# A nanobody against a *Candidatus* Desulfovibrio trichonymphae toxin

The binder covered one helical face and nearby loops of the cytotoxic translational repressor of a toxin-antitoxin stability system from *Candidatus* Desulfovibrio trichonymphae. The structures and binding effects described here all came from calculation, not experiment.

Target sequence (possibly a single domain): MWTVKIHKKVKKTLKAPPVPVQKAVELLTFELRAGGPVAGTWPNYGKLGDNKHHCHLKKGKPAYVAVWLEVKKETQTIEVTYVGTHGKAPY

Starting nanobody: DVQLQESGGGLVQAGGSLRLSCAASGSSLNFLAMGWWRQAPGKEREFVARIDSDGDTALADSVKGRFTISIDSAENTLALQMNRLKPEDTAVYYCFAFGSKPYWGQGTQVTVSS

Predicted structure:
Amino acid sequence: MWTVKIHKKVKKTLKAPPVPVQKAVELLTFELRAGGPVAGTWPNYGKLGDNKHHCHLKKGKPAYVAVWLEVKKETQTIEVTYVGTHGKAPY
Amino acid sequence: DVQLQESGGGLVQAGGSLRLSCAASGSSLNFLAMGWWRQAPGKEREFVARIDSDGDTALADSVKGRFTISIDSAENTLALQMNRLKPEDTAVYYCFAFGSKPYWGQGTQVTVSS
């Protein structure tokens, strides 16, 4: 089982997306806890670097994405650093 | 609270088929998603399939084209149809449901002989 932390700036904005996107975030974080940082069954999943991952949260427009970091492999820790629209994503 | 009970596991020859079922019972059966994970001996638990409340499905690449996930919302029963089974599909299969928190079944053994 992995530890998943949500960066505090993300926590402050988790209610802003549409409810289906909010539900997708909850499901994604559950799956990351259970299976680790590779979420290949999520839309457009990919690695953005050594320890950085992303996926789309729902099909459709505007596209919402999540970005997370594998913080420490030996402690199995993930931090979600972004949830928001694709256009404002930090990548 | 919620209880999940798997059924349909067993021994099958490679190329064969099995259908797993998972019955959900209890209070508050309004799930965001239901699905299946599996764990082979000495390995980490891995994702198999999910179906969400909108009816969207996802399957692991290793089972796409062979497995189908479906749900009977009237009976809160989840199914996994497993076709063209391979020895590497041998594992304990766990039903899960994600509502206010995650719920796990006890697991059902699937063994695929060559």

The helical surface presented hydrophobic Leu27 and Phe30 among charged Lys23, Glu26 and Glu31, followed by Ala34 and Gly35. Loops supplied Thr41, Trp42 and Lys58. Numbering is sequential along each chain, without an antibody scheme, and all substitutions were in the binder.

## The helix and its flanking loops

The first design, L32N, replaced a CDR1 leucine that lay against target Lys23. It was predicted to be harmless, and the starting nanobody remained the current lead. Asn32 also touched Lys23, suggesting that this contact did not require a hydrophobic side chain.

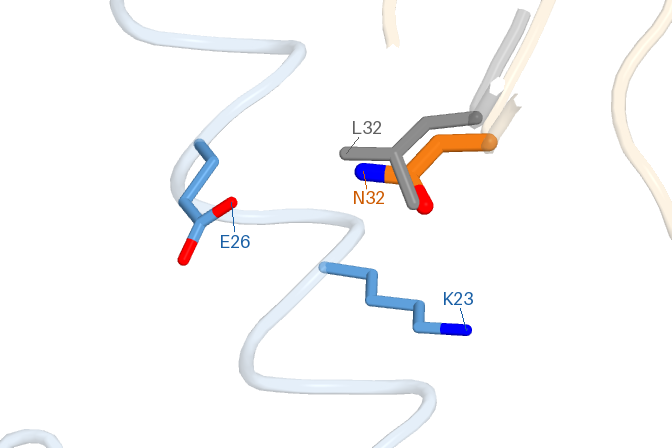
L32N beside target Lys23 and Glu26, with the old side chain gray, the new one orange and target residues blue. The close-ups each come from a single predicted structure, whose polar contacts are dashed; the text goes by what most predictions agree on, which may be fewer bonds.

R50G removed a CDR2 arginine that formed a salt bridge with target Glu31 and rested against Trp42. The predicted effect was strongly negative. No reliable binding mode emerged, probably because glycine offered neither the charge nor the reach of arginine.

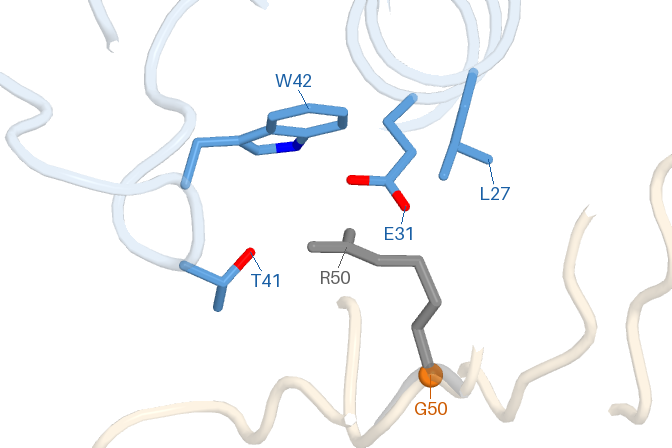
R50G overlaid on the lead's pose, with target Leu27, Glu31, Thr41 and Trp42.

D54G+F96A altered a CDR2 aspartate paired with target Lys58 and a CDR3 ring touching target Phe30. This design scored below the lead, and its placement was uncertain. Loss of either the charge or the hydrophobic bulk could have been responsible.

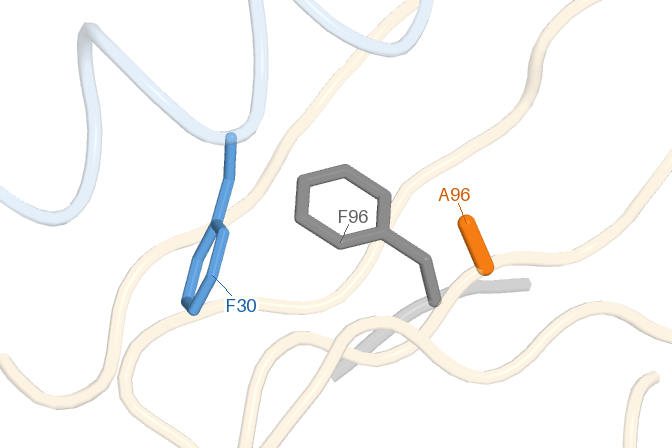
F96A near target Phe30.

R50H put an imidazole in place of the arginine contacting target Glu31 and Trp42. It was expected to reduce affinity. The model could not settle on a complex; histidine, shorter and mostly uncharged at neutral pH, was presumably a poor partner for Glu31.

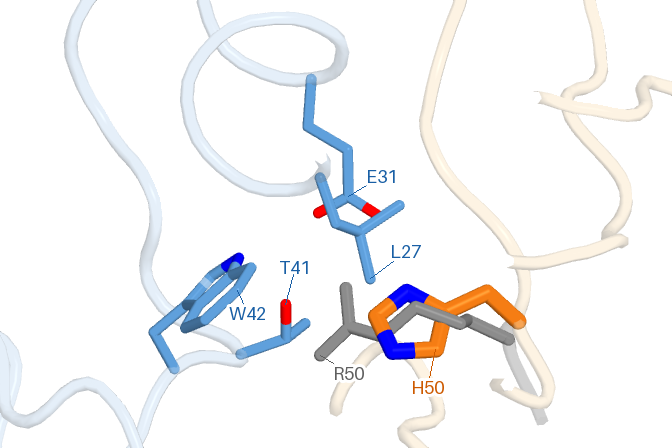
R50H with target Leu27, Glu31, Thr41 and Trp42.

L32I+D52E changed the leucine against target Lys23 and a CDR2 aspartate that only grazed Lys58. The pair was predicted to be helpful and became the current lead. Ile32 kept the Lys23 contact, while Glu52 lay against Leu27 and formed a salt bridge with Lys58. Glutamate's extra methylene plausibly supplied the reach, although neither substitution was tested alone.

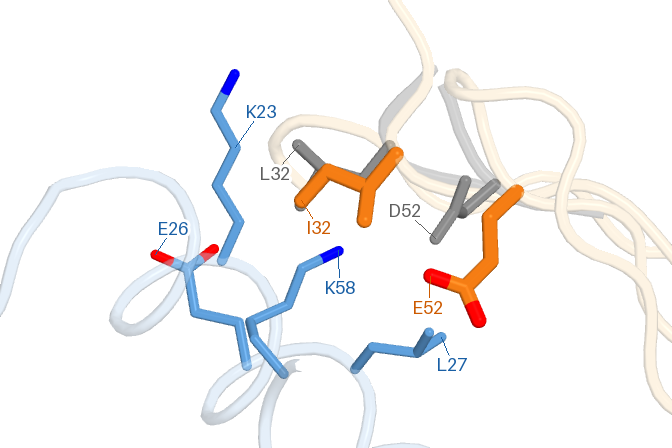
L32I+D52E with target Lys23, Glu26, Leu27 and Lys58.

R50N replaced Arg50, which in this lead hydrogen-bonded to target Thr41 as well as contacting Glu31 and Trp42. The design was far less likely to bind, by the model. It had no dependable pose, suggesting that a short, neutral amide could not stand in for a long cation.

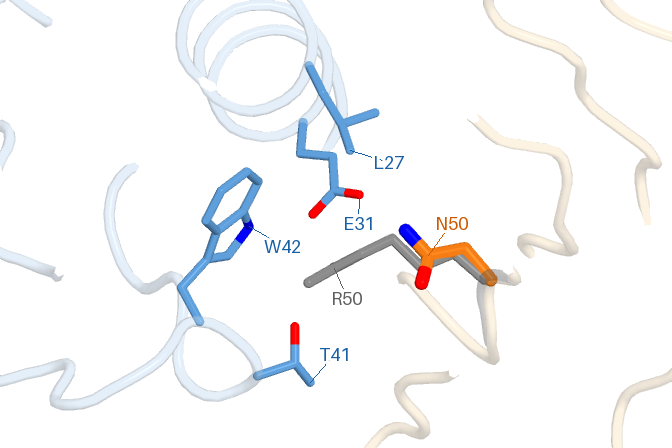
R50N overlaid on the lead's pose, with target Leu27, Glu31, Thr41 and Trp42.

## The Leu27–Phe30 patch and the charges around it

F96L+F98I exchanged two CDR3 rings for aliphatic side chains. Both had touched target Phe30, and Phe98 also reached Glu26 and Leu27. Predicted affinity was essentially unchanged, and the lead was retained. Leu96 and Ile98 both met Phe30, but position 98 lost its other partners. Binder Arg50 gained contact with Leu27 and binder Asp56 paired with Lys58, perhaps in compensation.

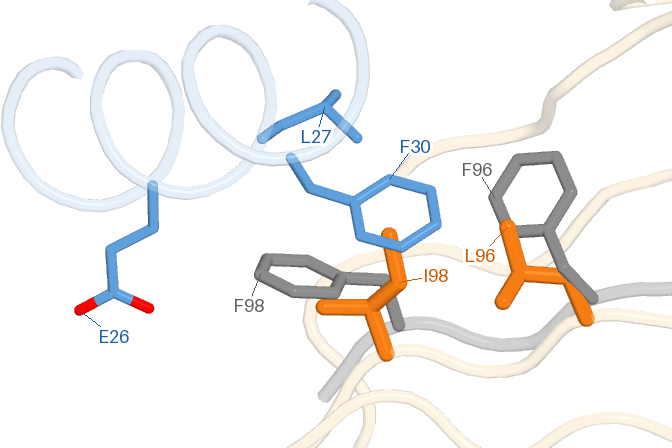
F96L+F98I with target Glu26, Leu27 and Phe30.

E52V+F98S replaced the glutamate bridging to target Lys58 and the ring spanning Glu26, Leu27 and Phe30. The predicted effect was negative. Val52 only brushed Leu27, and Ser98 scarcely reached Leu27 or Phe30. Binder Ile32, Phe47 and Asp54 also lost their contacts with Lys23, Glu31 and Lys58, respectively, suggesting a broadly loosened interface.

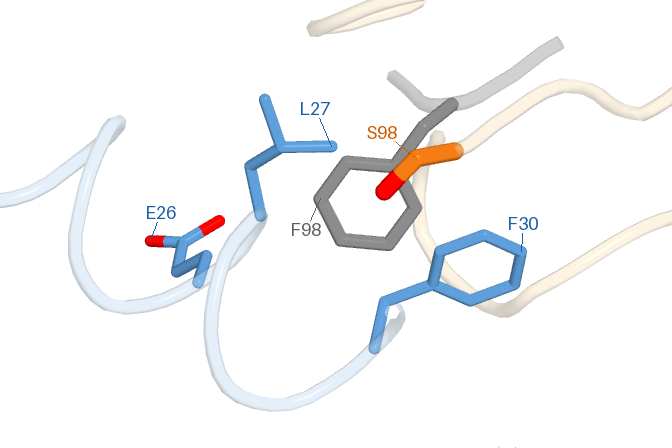
F98S with target Glu26, Leu27 and Phe30.

R50L placed a hydrophobic residue where arginine had engaged target Glu31, Thr41 and Trp42. This design scored far below the lead. No convincing complex formed, consistent with leucine leaving the Glu31 carboxylate without a partner.

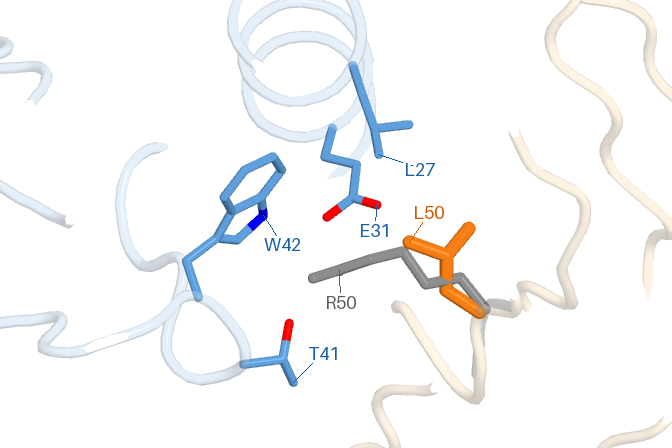
R50L overlaid on the lead's pose, with target Leu27, Glu31, Thr41 and Trp42.

E52N+D56N neutralized two CDR2 acids: Glu52, which contacted target Leu27 and Lys58, and Asp56, which had no persistent partner. The pair was predicted to be harmful. Asn56 hydrogen-bonded to target Lys59, but Asn52 made only glancing contact with Leu27. Binder Asp54 lost its bridge to Lys58, Phe47 left Glu31, and Arg50 left Trp42. The new hydrogen bond apparently could not offset these losses.

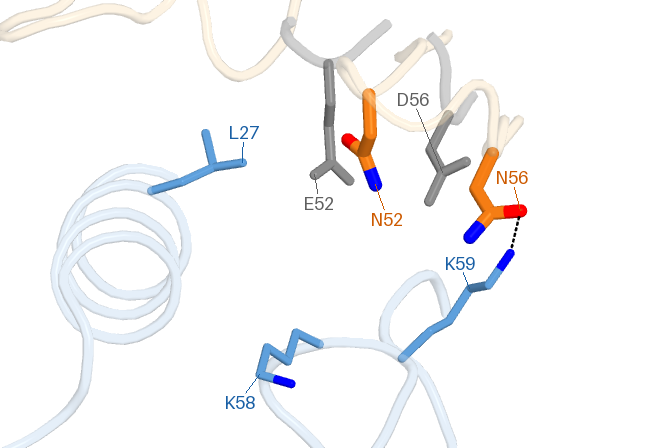
E52N+D56N with target Leu27, Lys58 and Lys59.

## CDR2 and CDR3 across Glu31 and Phe30

R50I+F96Y replaced the arginine paired with target Glu31 and added a hydroxyl to the ring against Phe30. It was expected to reduce affinity sharply, and the binder's position was unresolved. Losing the arginine could have sufficed, so little could be inferred about tyrosine.

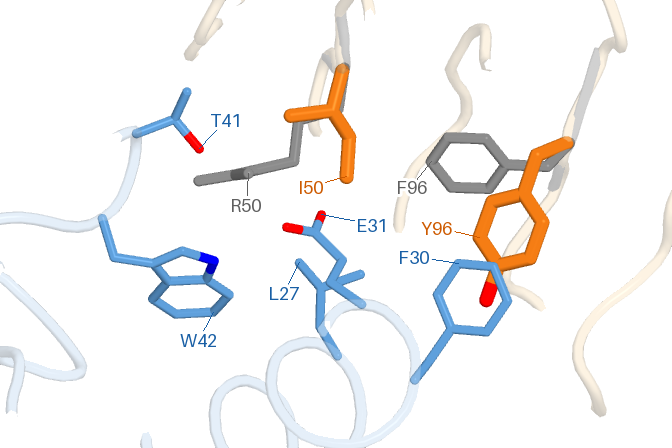
R50I+F96Y overlaid on the lead's pose, with target Leu27, Phe30, Glu31, Thr41 and Trp42.

R50G+F98I removed the same arginine and changed the ring covering target Glu26, Leu27 and Phe30. The predicted effect was strongly negative, with no trustworthy pose. Because Ile98 had been tolerated alongside Leu96, glycine was the likelier cause.

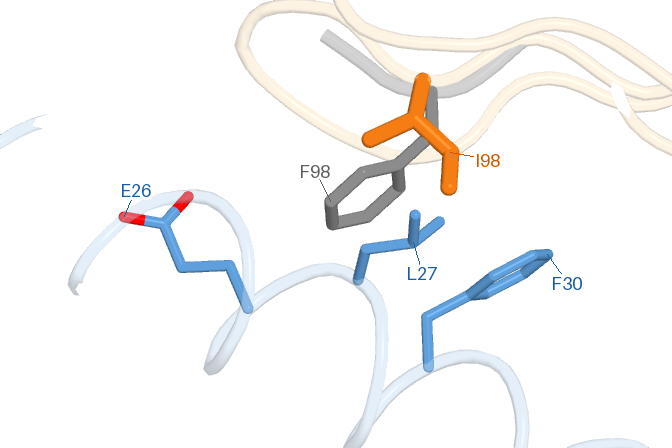
F98I overlaid on the lead's pose, with target Glu26, Leu27 and Phe30.

R50G was then made alone in the current lead, deleting the side chain that met target Glu31, Thr41 and Trp42. It scored far below that lead and again could not be placed reliably. The added Glu52 bridge to Lys58 evidently did not make the arginine dispensable.

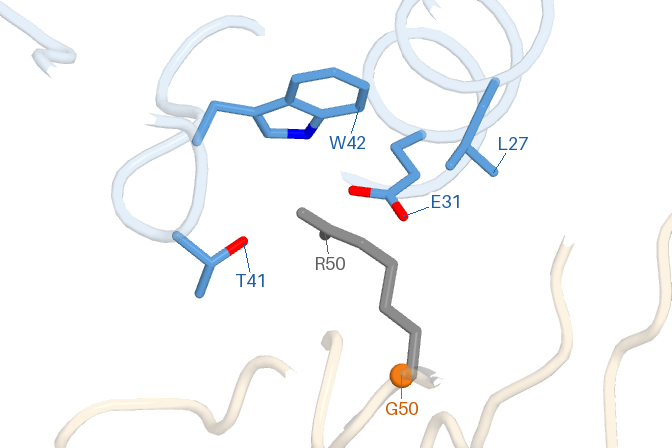
R50G overlaid on the lead's pose, with target Leu27, Glu31, Thr41 and Trp42.

R50K+F98I exchanged the cation facing target Glu31, Thr41 and Trp42, together with the ring over Glu26, Leu27 and Phe30. The combination was predicted to be harmless but did not displace the lead. Lys50 kept the Glu31 salt bridge and touched Leu27, without the Thr41 and Trp42 contacts. Ile98 met Leu27 and Phe30, binder Ile32 gained Glu26, and binder Phe47 lost Glu31. A long, positive side chain thus appeared to be the main requirement at position 50.

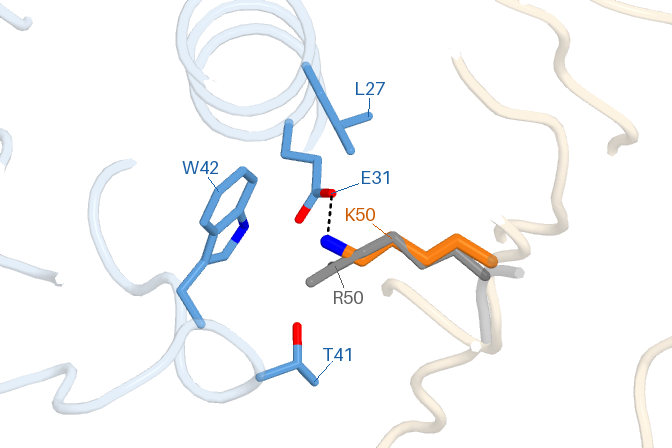
R50K with target Leu27, Glu31, Thr41 and Trp42.

F96R introduced a charge in place of the ring against target Phe30. By the model, this design was much less likely to bind. No well-defined complex was found, probably because burying a guanidinium in this hydrophobic contact was costly.

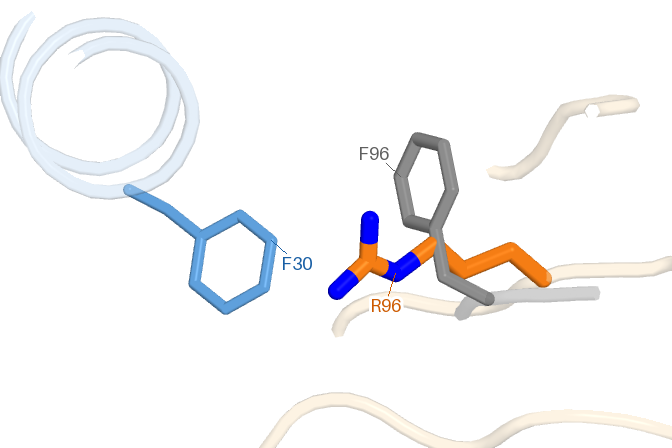
F96R near target Phe30.

R50Y+D54F put aromatic rings in place of the residues bridging to target Glu31 and Lys58. It was predicted to be very harmful, and the binding mode was indeterminate. Neither ring could form a salt bridge, although their separate effects were unknown.

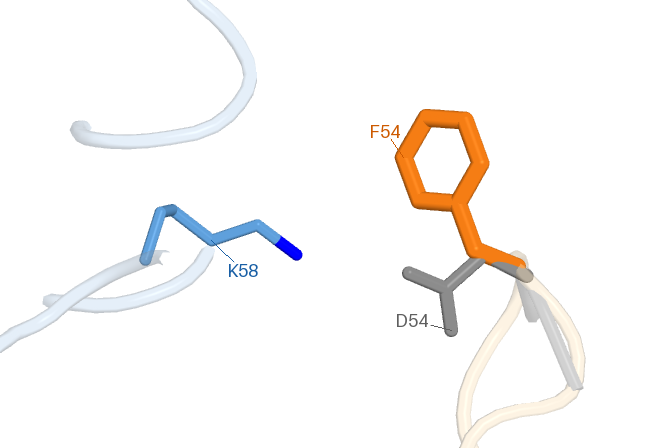
D54F overlaid on the lead's pose, near target Lys58.

F98L substituted leucine for the ring contacting target Glu26, Leu27 and Phe30. It was expected to enhance affinity greatly and became the current lead. Leu98 kept Leu27 and Phe30 but released Glu26, which binder Ile32 now touched. Binder Arg50 gained Leu27, and binder Asp56 formed a salt bridge with Lys58. The smaller hydrophobe may have let the binder seat more closely. Similar contacts had appeared in the Ile98 designs, however, so they did not fully explain the gain.

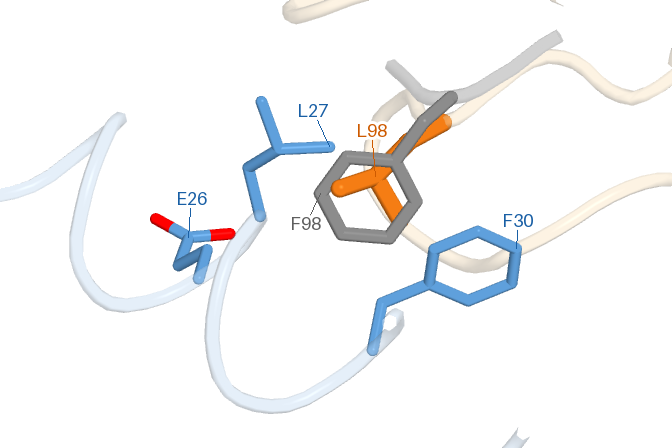
F98L with target Glu26, Leu27 and Phe30.

## The interface as a whole

The best design carried L32I+D52E+F98L. It scored far above the starting nanobody, and its interface was predicted with confidence.

Final sequence: DVQLQESGGGLVQAGGSLRLSCAASGSSLNFIAMGWWRQAPGKEREFVARIESDGDTALADSVKGRFTISIDSAENTLALQMNRLKPEDTAVYYCFALGSKPYWGQGTQVTVSS

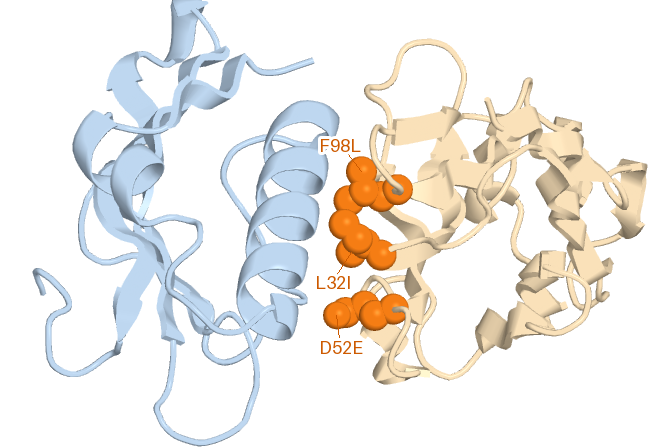
The final complex, with the target pale blue, the binder pale orange and the substituted side chains as orange spheres.

The predictions favored a long cation at binder position 50, facing target Glu31: arginine, or lysine as tested alongside Ile98. They also favored an acidic CDR2 around target Lys58, with Glu52, Asp54 and Asp56. Over target Leu27 and Phe30 they favored hydrophobic side chains, with leucine best at position 98 and phenylalanine at 96, where leucine was tolerated alongside Ile98. Position 32, beside target Lys23, appeared permissive. Binder Ala33, Trp37, Phe47, Pro102 and Trp104 completed the contact surface but were never varied.

Above all, the predictions argued against an uncharged residue at position 50 or arginine at 96. On weaker evidence from paired substitutions, they also disfavored neutralizing the CDR2 acids or placing very small side chains against target Phe30.